Mutations in an antibody Fv modelled against a bacterial DUF1858 domain-containing protein

A cysteine, the first of an adjacent pair leading into three glycines, marked one edge of a largely helical site on the target, a bacterial DUF1858 domain-containing protein. The structures and binding effects described here were plausible estimates from structure prediction, and none was measured.

Target sequence: MEKEVITKNMVINDVIKKYPKTITVFSKFKVDACCGGGFSIEKTAGASGIDMNSLLTELNKVVAASGK

Starting Fv: VH: QVQLVQSGGEVKKPGASVKVSCKASGYTFTNHLISWVRQAPGQGLEWMGWIDPKKGETNYEQKFQGRVTMTTDTSTGTAYMELRSLTSDDTAVYYCARGHGWSLFPQLSGVLGVWGQGTTVTVSS VL: DIQLTQSPDSLAVSLGERATINCKSSQSLFDDDFDLNFLAWYQQKPGQPPKLLIYWASNLHSGVPDRFSGSGSGTDFTLTISSLQAEDVAVYYCQQSFNTPVTFGGGTKVDIK

This is the structural model for those sequences.
Amino acid sequence: MEKEVITKNMVINDVIKKYPKTITVFSKFKVDACCGGGFSIEKTAGASGIDMNSLLTELNKVVAASGK
Amino acid sequence: QVQLVQSGGEVKKPGASVKVSCKASGYTFTNHLISWVRQAPGQGLEWMGWIDPKKGETNYEQKFQGRVTMTTDTSTGTAYMELRSLTSDDTAVYYCARGHGWSLFPQLSGVLGVWGQGTTVTVSS
Amino acid sequence: DIQLTQSPDSLAVSLGERATINCKSSQSLFDDDFDLNFLAWYQQKPGQPPKLLIYWASNLHSGVPDRFSGSGSGTDFTLTISSLQAEDVAVYYCQQSFNTPVTFGGGTKVDIK
């Protein structure tokens, strides 16, 4: 699978449930998964000035390392 | 702002029961576990159990199994802990605490990020 | 059940000096699924509830001064206060959430020398 697996429209908690190691990336970028985890990556991270492209790149690196 | 406000202190006789309330505000109540932790005078922290407000599921420490009941009222955002058959060994400050992570991830939720002010329960003859 | 052993039981440190507290777990707290160690540190001052300092072994909780740091992995963990301040006089507890029952260390009392 060579396409990006994690996209900005995905719900944060669904991403963590499927790929538990992604919690470390959300923490690194200071994405509020604690209170914003029921919303999409775009909604929770987009309003905070977080670099979306960098966040998705790192998330997809972690997912690729997980063998999927 | 996330806040947990507990009911006032109580004096009980041996054999009685106590029910402590913990009113939560500033977050979606059903998204986080509520743990109860107690501390006897001059002693360390002792975890009693947690409740998942979304599912109503509980996990009690074995020492309290059969004597403790943890419940919630999701309409008011309030957690309750009832301890029955009190003895002098139950004299302690009782705290409620909210898990740091979402209740969907129990290992993340075992980190206790927000604490109530504590409720002193004194059991004496 | 996972036992946590803290050392020392009490510690006296001069203002501005380093304080080091150890916590040893009876089994590994490392979770391969999350790639995290489920060990937390709390500070408790007299008459107050505990306050979270460090979670997942090394993550500083919001609002906690950066003179506090956590390190370690598996079974051996350390809380460090790089430059002790007067307001750091307290009892410190480690806590694991790897398995239920959730358990705490016995506490370490930190005083000014």

Numbering ran sequentially along each chain, without an antibody numbering scheme. Binder residues are marked heavy-chain or light-chain, and unmarked residues belong to the target. Each mutant was built on and compared with the template, the best design up to that point.

Mutant 1. Heavy-chain L104T was combined with light-chain F34Q and D35E. The leucine had grazed Asn13, the phenylalanine had packed on Pro20 and Ile23, and the aspartate had rested against Lys21. With these mutations present, the binder's hold was predicted to loosen greatly. No reliable pose emerged. A polar glutamine probably suited the nonpolar patch poorly, although its effect was not isolated.

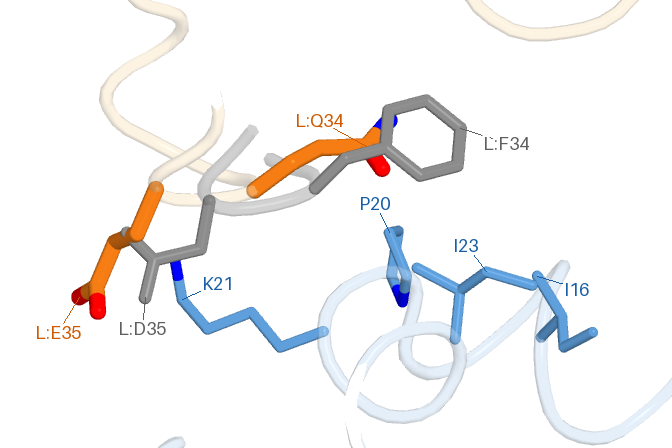
Light-chain F34Q and D35E near Pro20, Lys21 and Ile23, with the mutant laid onto the template pose (old side chains gray, new ones orange, target residues blue). In every panel, a dashed line is a polar contact in that particular model; some don't hold up in repeat predictions, and the text doesn't count them.

Mutant 2. Heavy-chain H32Y and light-chain D35E replaced residues lying against Cys34 and Lys21, respectively. Relative to the template, a poorer binder was predicted. The tyrosine hydrogen-bonded to the Gly36 backbone and the glutamate formed a salt bridge with Lys21, but the Cys34 packing and a backbone hydrogen bond between light-chain Asp32 and Lys21 disappeared. The new polar contacts apparently did not repay these losses.

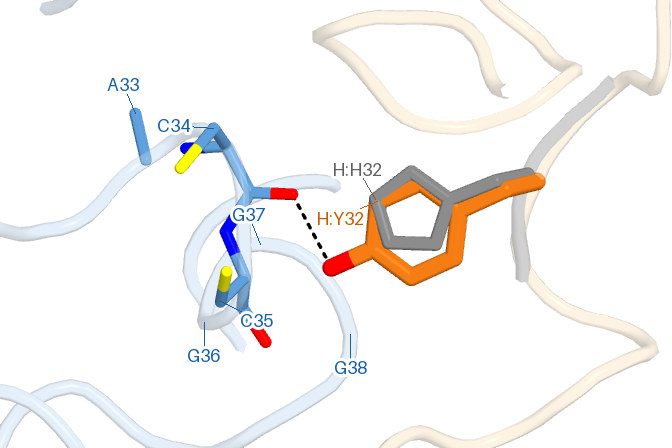
Heavy-chain H32Y near Cys34 and Gly36, with the template laid onto the mutant pose.

Mutant 3. Heavy-chain F105I replaced a ring lying on Asn13, Ile16 and Lys17. Light-chain D33S and F34A changed residues that shared Pro20, the aspartate also pairing with Lys21 backbone to backbone. The computed verdict was strongly detrimental. The complex could not be placed with confidence, plausibly because two large nonpolar surfaces had been cut back together.

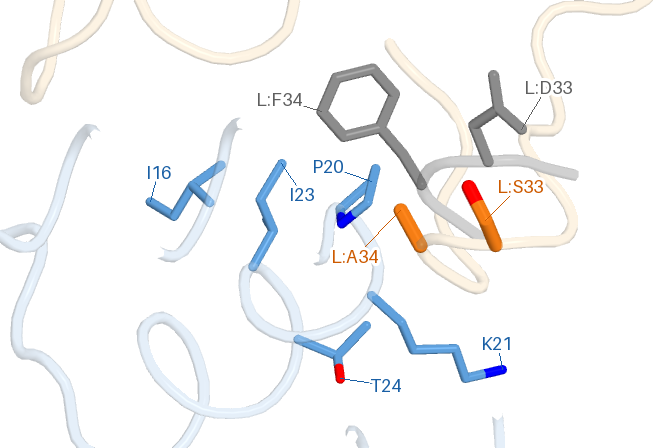
Light-chain F34A and D33S near Pro20, Lys21 and Ile23.

Mutant 4. Heavy-chain L104N and light-chain F34L altered the marginal contact with Asn13 and the packing on Pro20 and Ile23. Their effect on binding was evaluated, and the prediction was unfavorable. The pose was again uncertain. Leucine kept the nonpolar character but may have lacked the ring's breadth, or the asparagine may have been responsible.

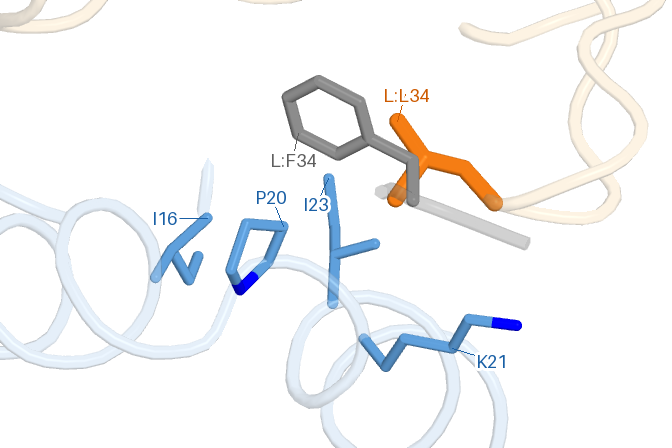
Light-chain F34L near Pro20 and Ile23.

Mutant 5. Heavy-chain F105W enlarged the ring on Asn13, Ile16 and Lys17, while light-chain D33K and F34L changed the pair on Pro20. Introduced together, they severely compromised predicted affinity. No dependable pose was obtained. Placing a positive charge near Lys21 could have compounded the loss of the light-chain phenylalanine.

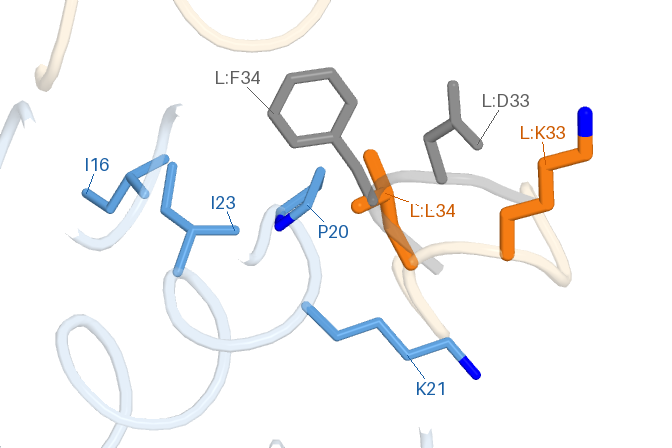
Light-chain F34L and D33K near Pro20, Lys21 and Ile23.

Mutant 6. Heavy-chain W102Y and F105G were combined with light-chain Y55A. The tryptophan had packed on Asn13, Cys34, Gly37 and Gly38 and hydrogen-bonded to the Ala33 and Cys34 backbone. The phenylalanine had covered Asn13, Ile16 and Lys17, and the framework tyrosine had brushed Ser27. Given these changes, the modelled hold weakened. The new tyrosine lay on Ile16, Ile23 and Phe26, and heavy-chain Leu104 reached Ile16, but the glycine and alanine made no lasting contact. Lost packing probably outweighed the gains.

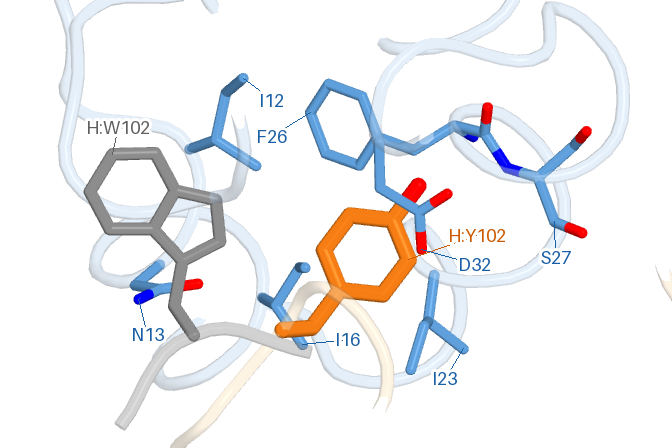
Heavy-chain W102Y near Ile16, Ile23 and Phe26, with the template laid onto the mutant pose.

Mutant 7. Light-chain L36A shortened a side chain resting on Thr24. It was predicted to leave a poorer binder than the template. This single mutation was enough to make the pose uncertain, suggesting that nonpolar bulk here helped to seat the light chain.

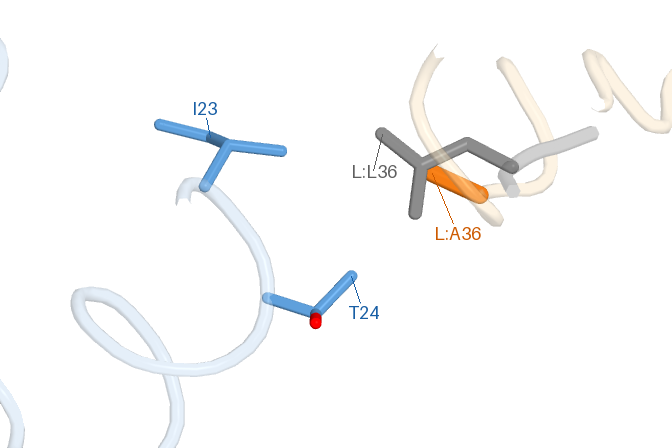
Light-chain L36A near Ile23 and Thr24.

Mutant 8. Heavy-chain S103P and G113I changed two CDR-H3 residues with no consistent target contact. The computed verdict was beneficial. The proline packed on Gly36 and heavy-chain Asn31 met Cys35 and Gly36, while the isoleucine made no steady contact and light-chain Leu36 left Thr24. Proline may have stiffened the loop against the exposed glycine backbone, but either mutation could have contributed. Both were carried forward.

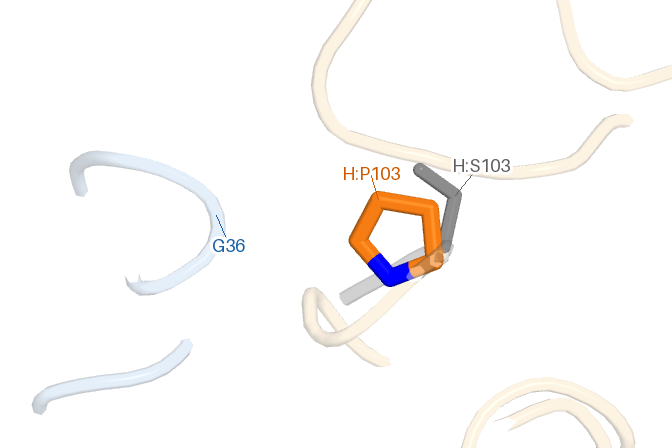
Heavy-chain S103P near Gly36, with the template laid onto the mutant pose.

Mutant 9. Heavy-chain L108V trimmed a residue packed on Ile23. On evaluation, its predicted effect on binding was favorable. Valine kept that contact, heavy-chain Trp102 gained Gly36, and light-chain Leu36 returned to Thr24. The shorter side chain perhaps let both chains settle closer. This mutant became the template.

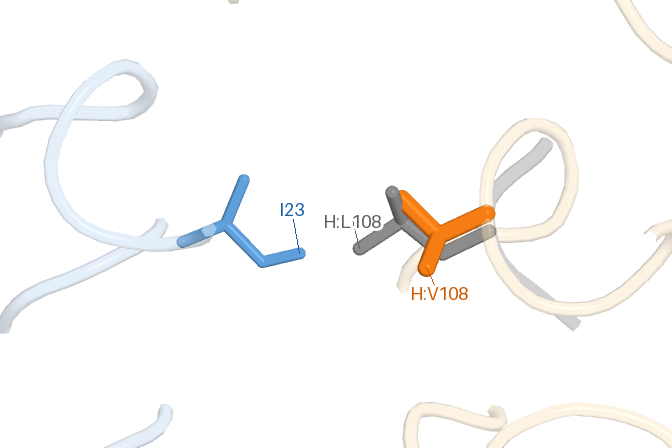
Heavy-chain L108V near Ile23.

Mutant 10. Heavy-chain H100Y replaced a hydrogen-bond partner of the target's Asp32. Light-chain D33V and W56Y replaced residues lying on Pro20 and on Thr24 and Ser27, respectively. Once they were introduced, predicted affinity fell sharply. Both tyrosines hydrogen-bonded to Ser27, the valine stayed on Pro20, and light-chain Asp35 gained a salt bridge with Lys21. However, heavy-chain Trp102 lost Ile23 and Phe26, where it had by now been packing. The added polar contacts were probably a poor exchange for that burial.

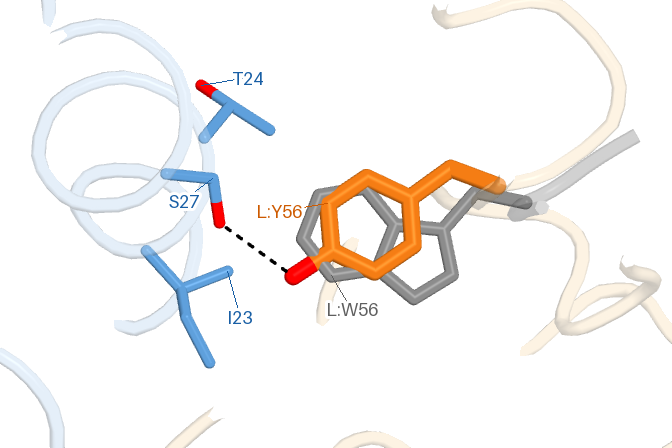
Light-chain W56Y near Thr24 and Ser27.

Mutant 11. Heavy-chain H32P and F105I were combined with light-chain L36I. The original residues had, in order, skimmed the target's Asp32, packed on Ile16 and Lys17, and rested on Thr24. With all three present, the hold was expected to loosen. The pose shifted: the proline made no steady contact, the heavy-chain isoleucine only grazed Ile16, and heavy-chain His100 lost its hydrogen bond. The light-chain isoleucine kept Thr24, so the heavy-chain mutations seemed the likelier cause.

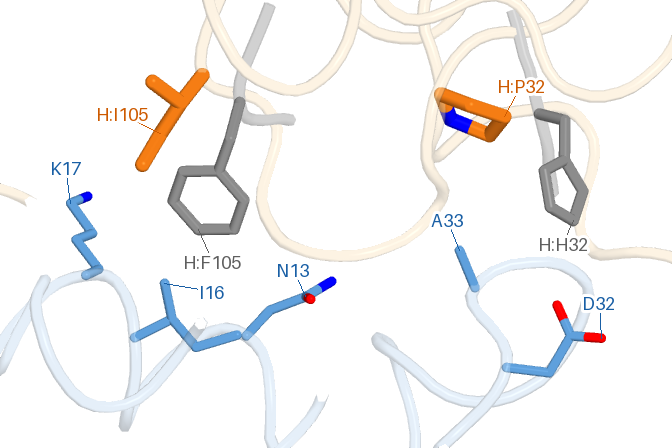
Heavy-chain F105I and H32P near Ile16, Lys17 and the target's Asp32.

Mutant 12. Heavy-chain H32F, H100S and Q107K were made together. The first histidine had grazed the target's Asp32, the second had hydrogen-bonded to it, and the glutamine had made no steady contact. A better binder than the template was predicted. The phenylalanine lightly touched Asp32, Ala33 and Cys34, the serine packed on Asp32, and the lysine remained unengaged. A smaller residue at heavy-chain position 100 may have eased the approach, but the contacts offered no clear explanation. All three were retained.

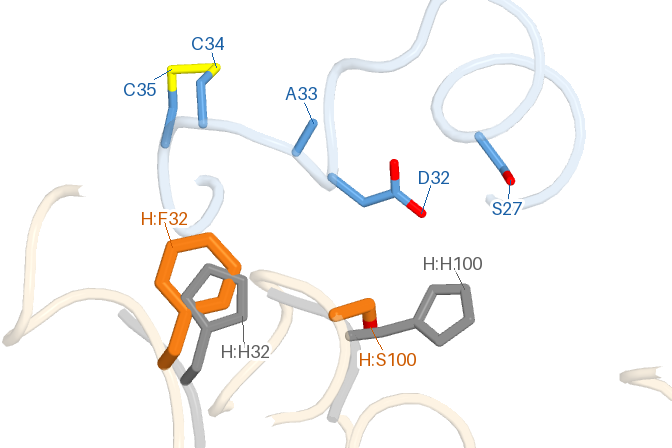
Heavy-chain H32F and H100S near the target's Asp32, Ala33 and Cys34.

Mutant 13. Heavy-chain D52N changed a residue without steady contacts, and heavy-chain W102F reduced a ring now set among Ile12, Ile16, Ile23, Phe26, Val31, Asp32, Gly36 and Gly37. The computed verdict was inconsequential, and the template was kept. Phenylalanine preserved all these contacts except Ile12, suggesting that the pocket accepted a smaller nonpolar ring.

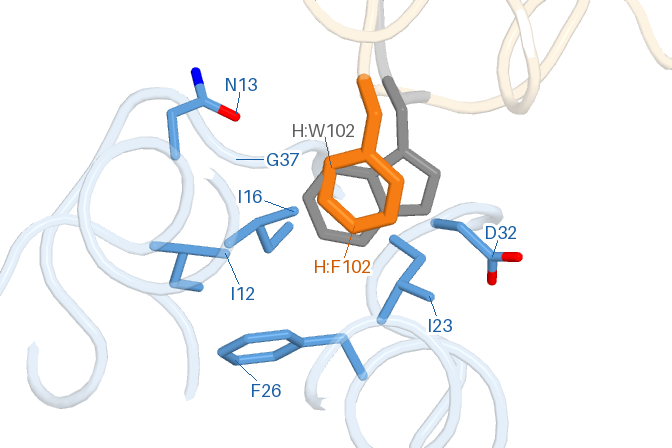
Heavy-chain W102F near Ile12, Ile16, Ile23 and Phe26.

Mutant 14. Light-chain D32E lengthened an acidic residue at the fringe of Lys21. Its effect on binding was predicted to be neutral, and it was not adopted. Glutamate made equally scant contact, as would be expected at a peripheral position.

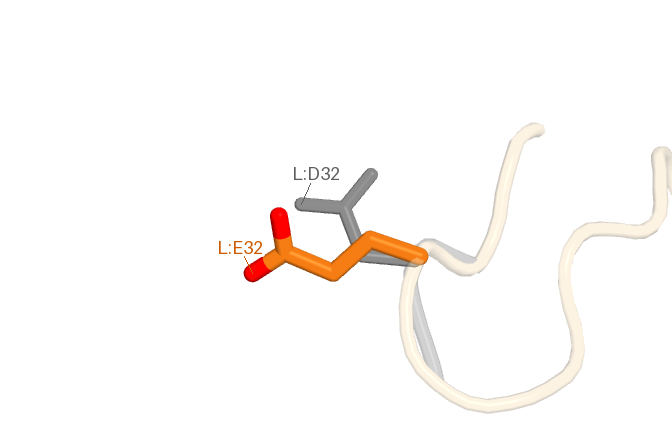
Light-chain D32E, with no target residue near enough to be drawn.

Mutant 15. Heavy-chain G101W replaced a glycine whose backbone hydrogen-bonded to that of the target's Asp32 and Gly36. Its introduction compromised predicted affinity. The tryptophan packed on Asp32, but both hydrogen bonds vanished, heavy-chain Asn31 lost Cys34 and Gly36, and heavy-chain Trp102 lost Val31. The bulky side chain probably held the two backbones apart.

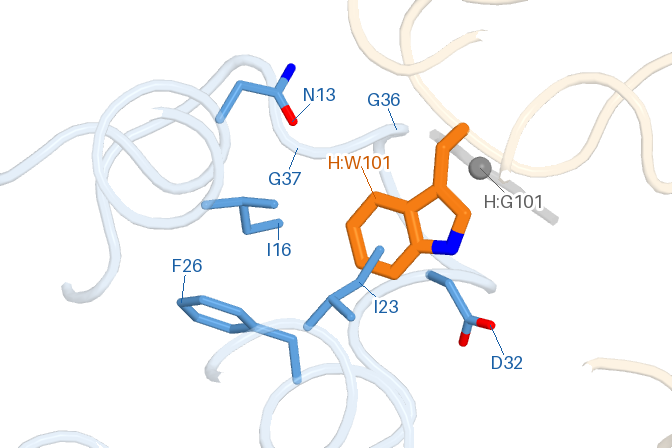
Heavy-chain G101W near the target's Asp32, Gly36 and Gly37.

Mutant 16. Heavy-chain N31G and W102F were combined with light-chain T100S. The asparagine had hydrogen-bonded to the Cys34 backbone and packed on Cys35 and Gly36, the tryptophan had filled the pocket, and the threonine had lacked steady contacts. With these changes, the hold was predicted to stay about the same, and the template stood. The glycine only brushed Gly36, while the phenylalanine lost Ile12 and Gly36 but remained in the pocket. The asparagine's contacts thus appeared dispensable.

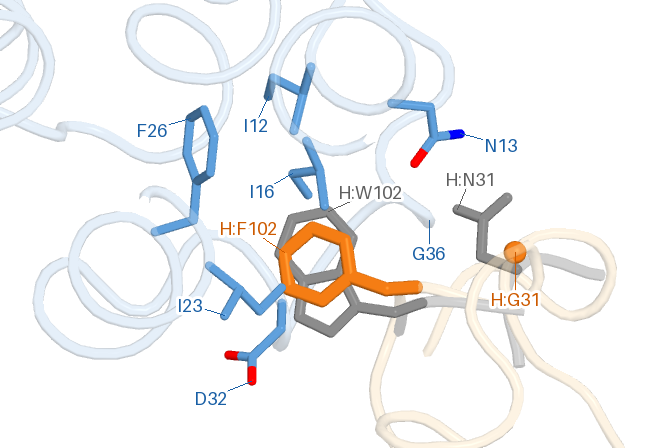
Heavy-chain W102F and N31G near Ile16, Ile23, Phe26 and Gly36.

Mutant 17. Light-chain L36I changed the branching of the residue on Thr24. Relative to the template, predicted binding was essentially unchanged, and the mutation was not kept. Isoleucine maintained the contact, presumably supplying the bulk that alanine had lacked.

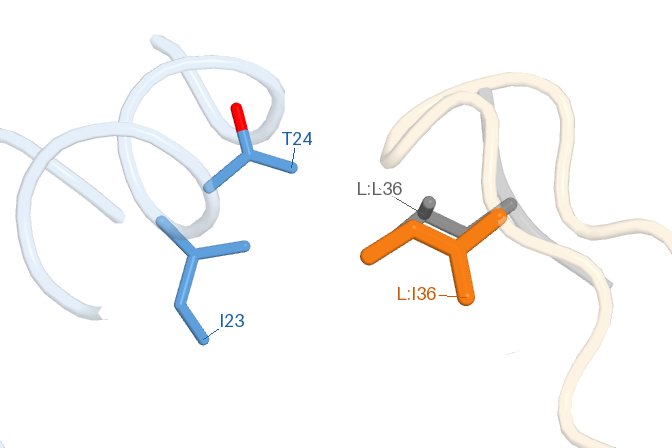
Light-chain L36I near Ile23 and Thr24.

Mutant 12 was the best design overall, with a confidently modelled interface and far better predicted binding than the starting Fv. It carried heavy-chain H32F, H100S, S103P, Q107K, L108V and G113I, with the light chain unchanged.

Final Fv: VH: QVQLVQSGGEVKKPGASVKVSCKASGYTFTNFLISWVRQAPGQGLEWMGWIDPKKGETNYEQKFQGRVTMTTDTSTGTAYMELRSLTSDDTAVYYCARGSGWPLFPKVSGVLIVWGQGTTVTVSS VL: DIQLTQSPDSLAVSLGERATINCKSSQSLFDDDFDLNFLAWYQQKPGQPPKLLIYWASNLHSGVPDRFSGSGSGTDFTLTISSLQAEDVAVYYCQQSFNTPVTFGGGTKVDIK

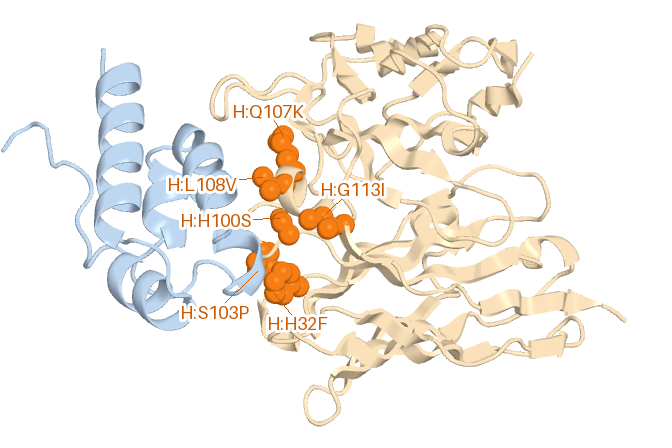
The final complex, with the target pale blue, the binder pale orange and side chains differing from the start shown as orange spheres.

Against this target, the predictions favored tryptophan or phenylalanine at heavy-chain position 102, in the pocket lined by Ile16, Ile23, Phe26 and Val31. Beside it, heavy-chain Gly101 allowed backbone pairing with the target's Asp32 and Gly36. Valine was preferred to leucine at heavy-chain position 108, while heavy-chain Ser100 and Pro103 were favored only as parts of combinations.

Around the pocket, the predictions favored keeping heavy-chain Phe105 on Ile16 and Lys17, and light-chain Phe34 on Pro20 and Ile23. Every mutant lacking either ring fared worse, though always with other mutations present. The best design also kept light-chain Trp56 on Thr24 and Ser27, and light-chain position 36 accepted leucine or isoleucine against Thr24. The predictions argued against alanine at that position, against bulk at heavy-chain position 101, and against trading nonpolar packing for extra polar contacts with Lys21 or Ser27.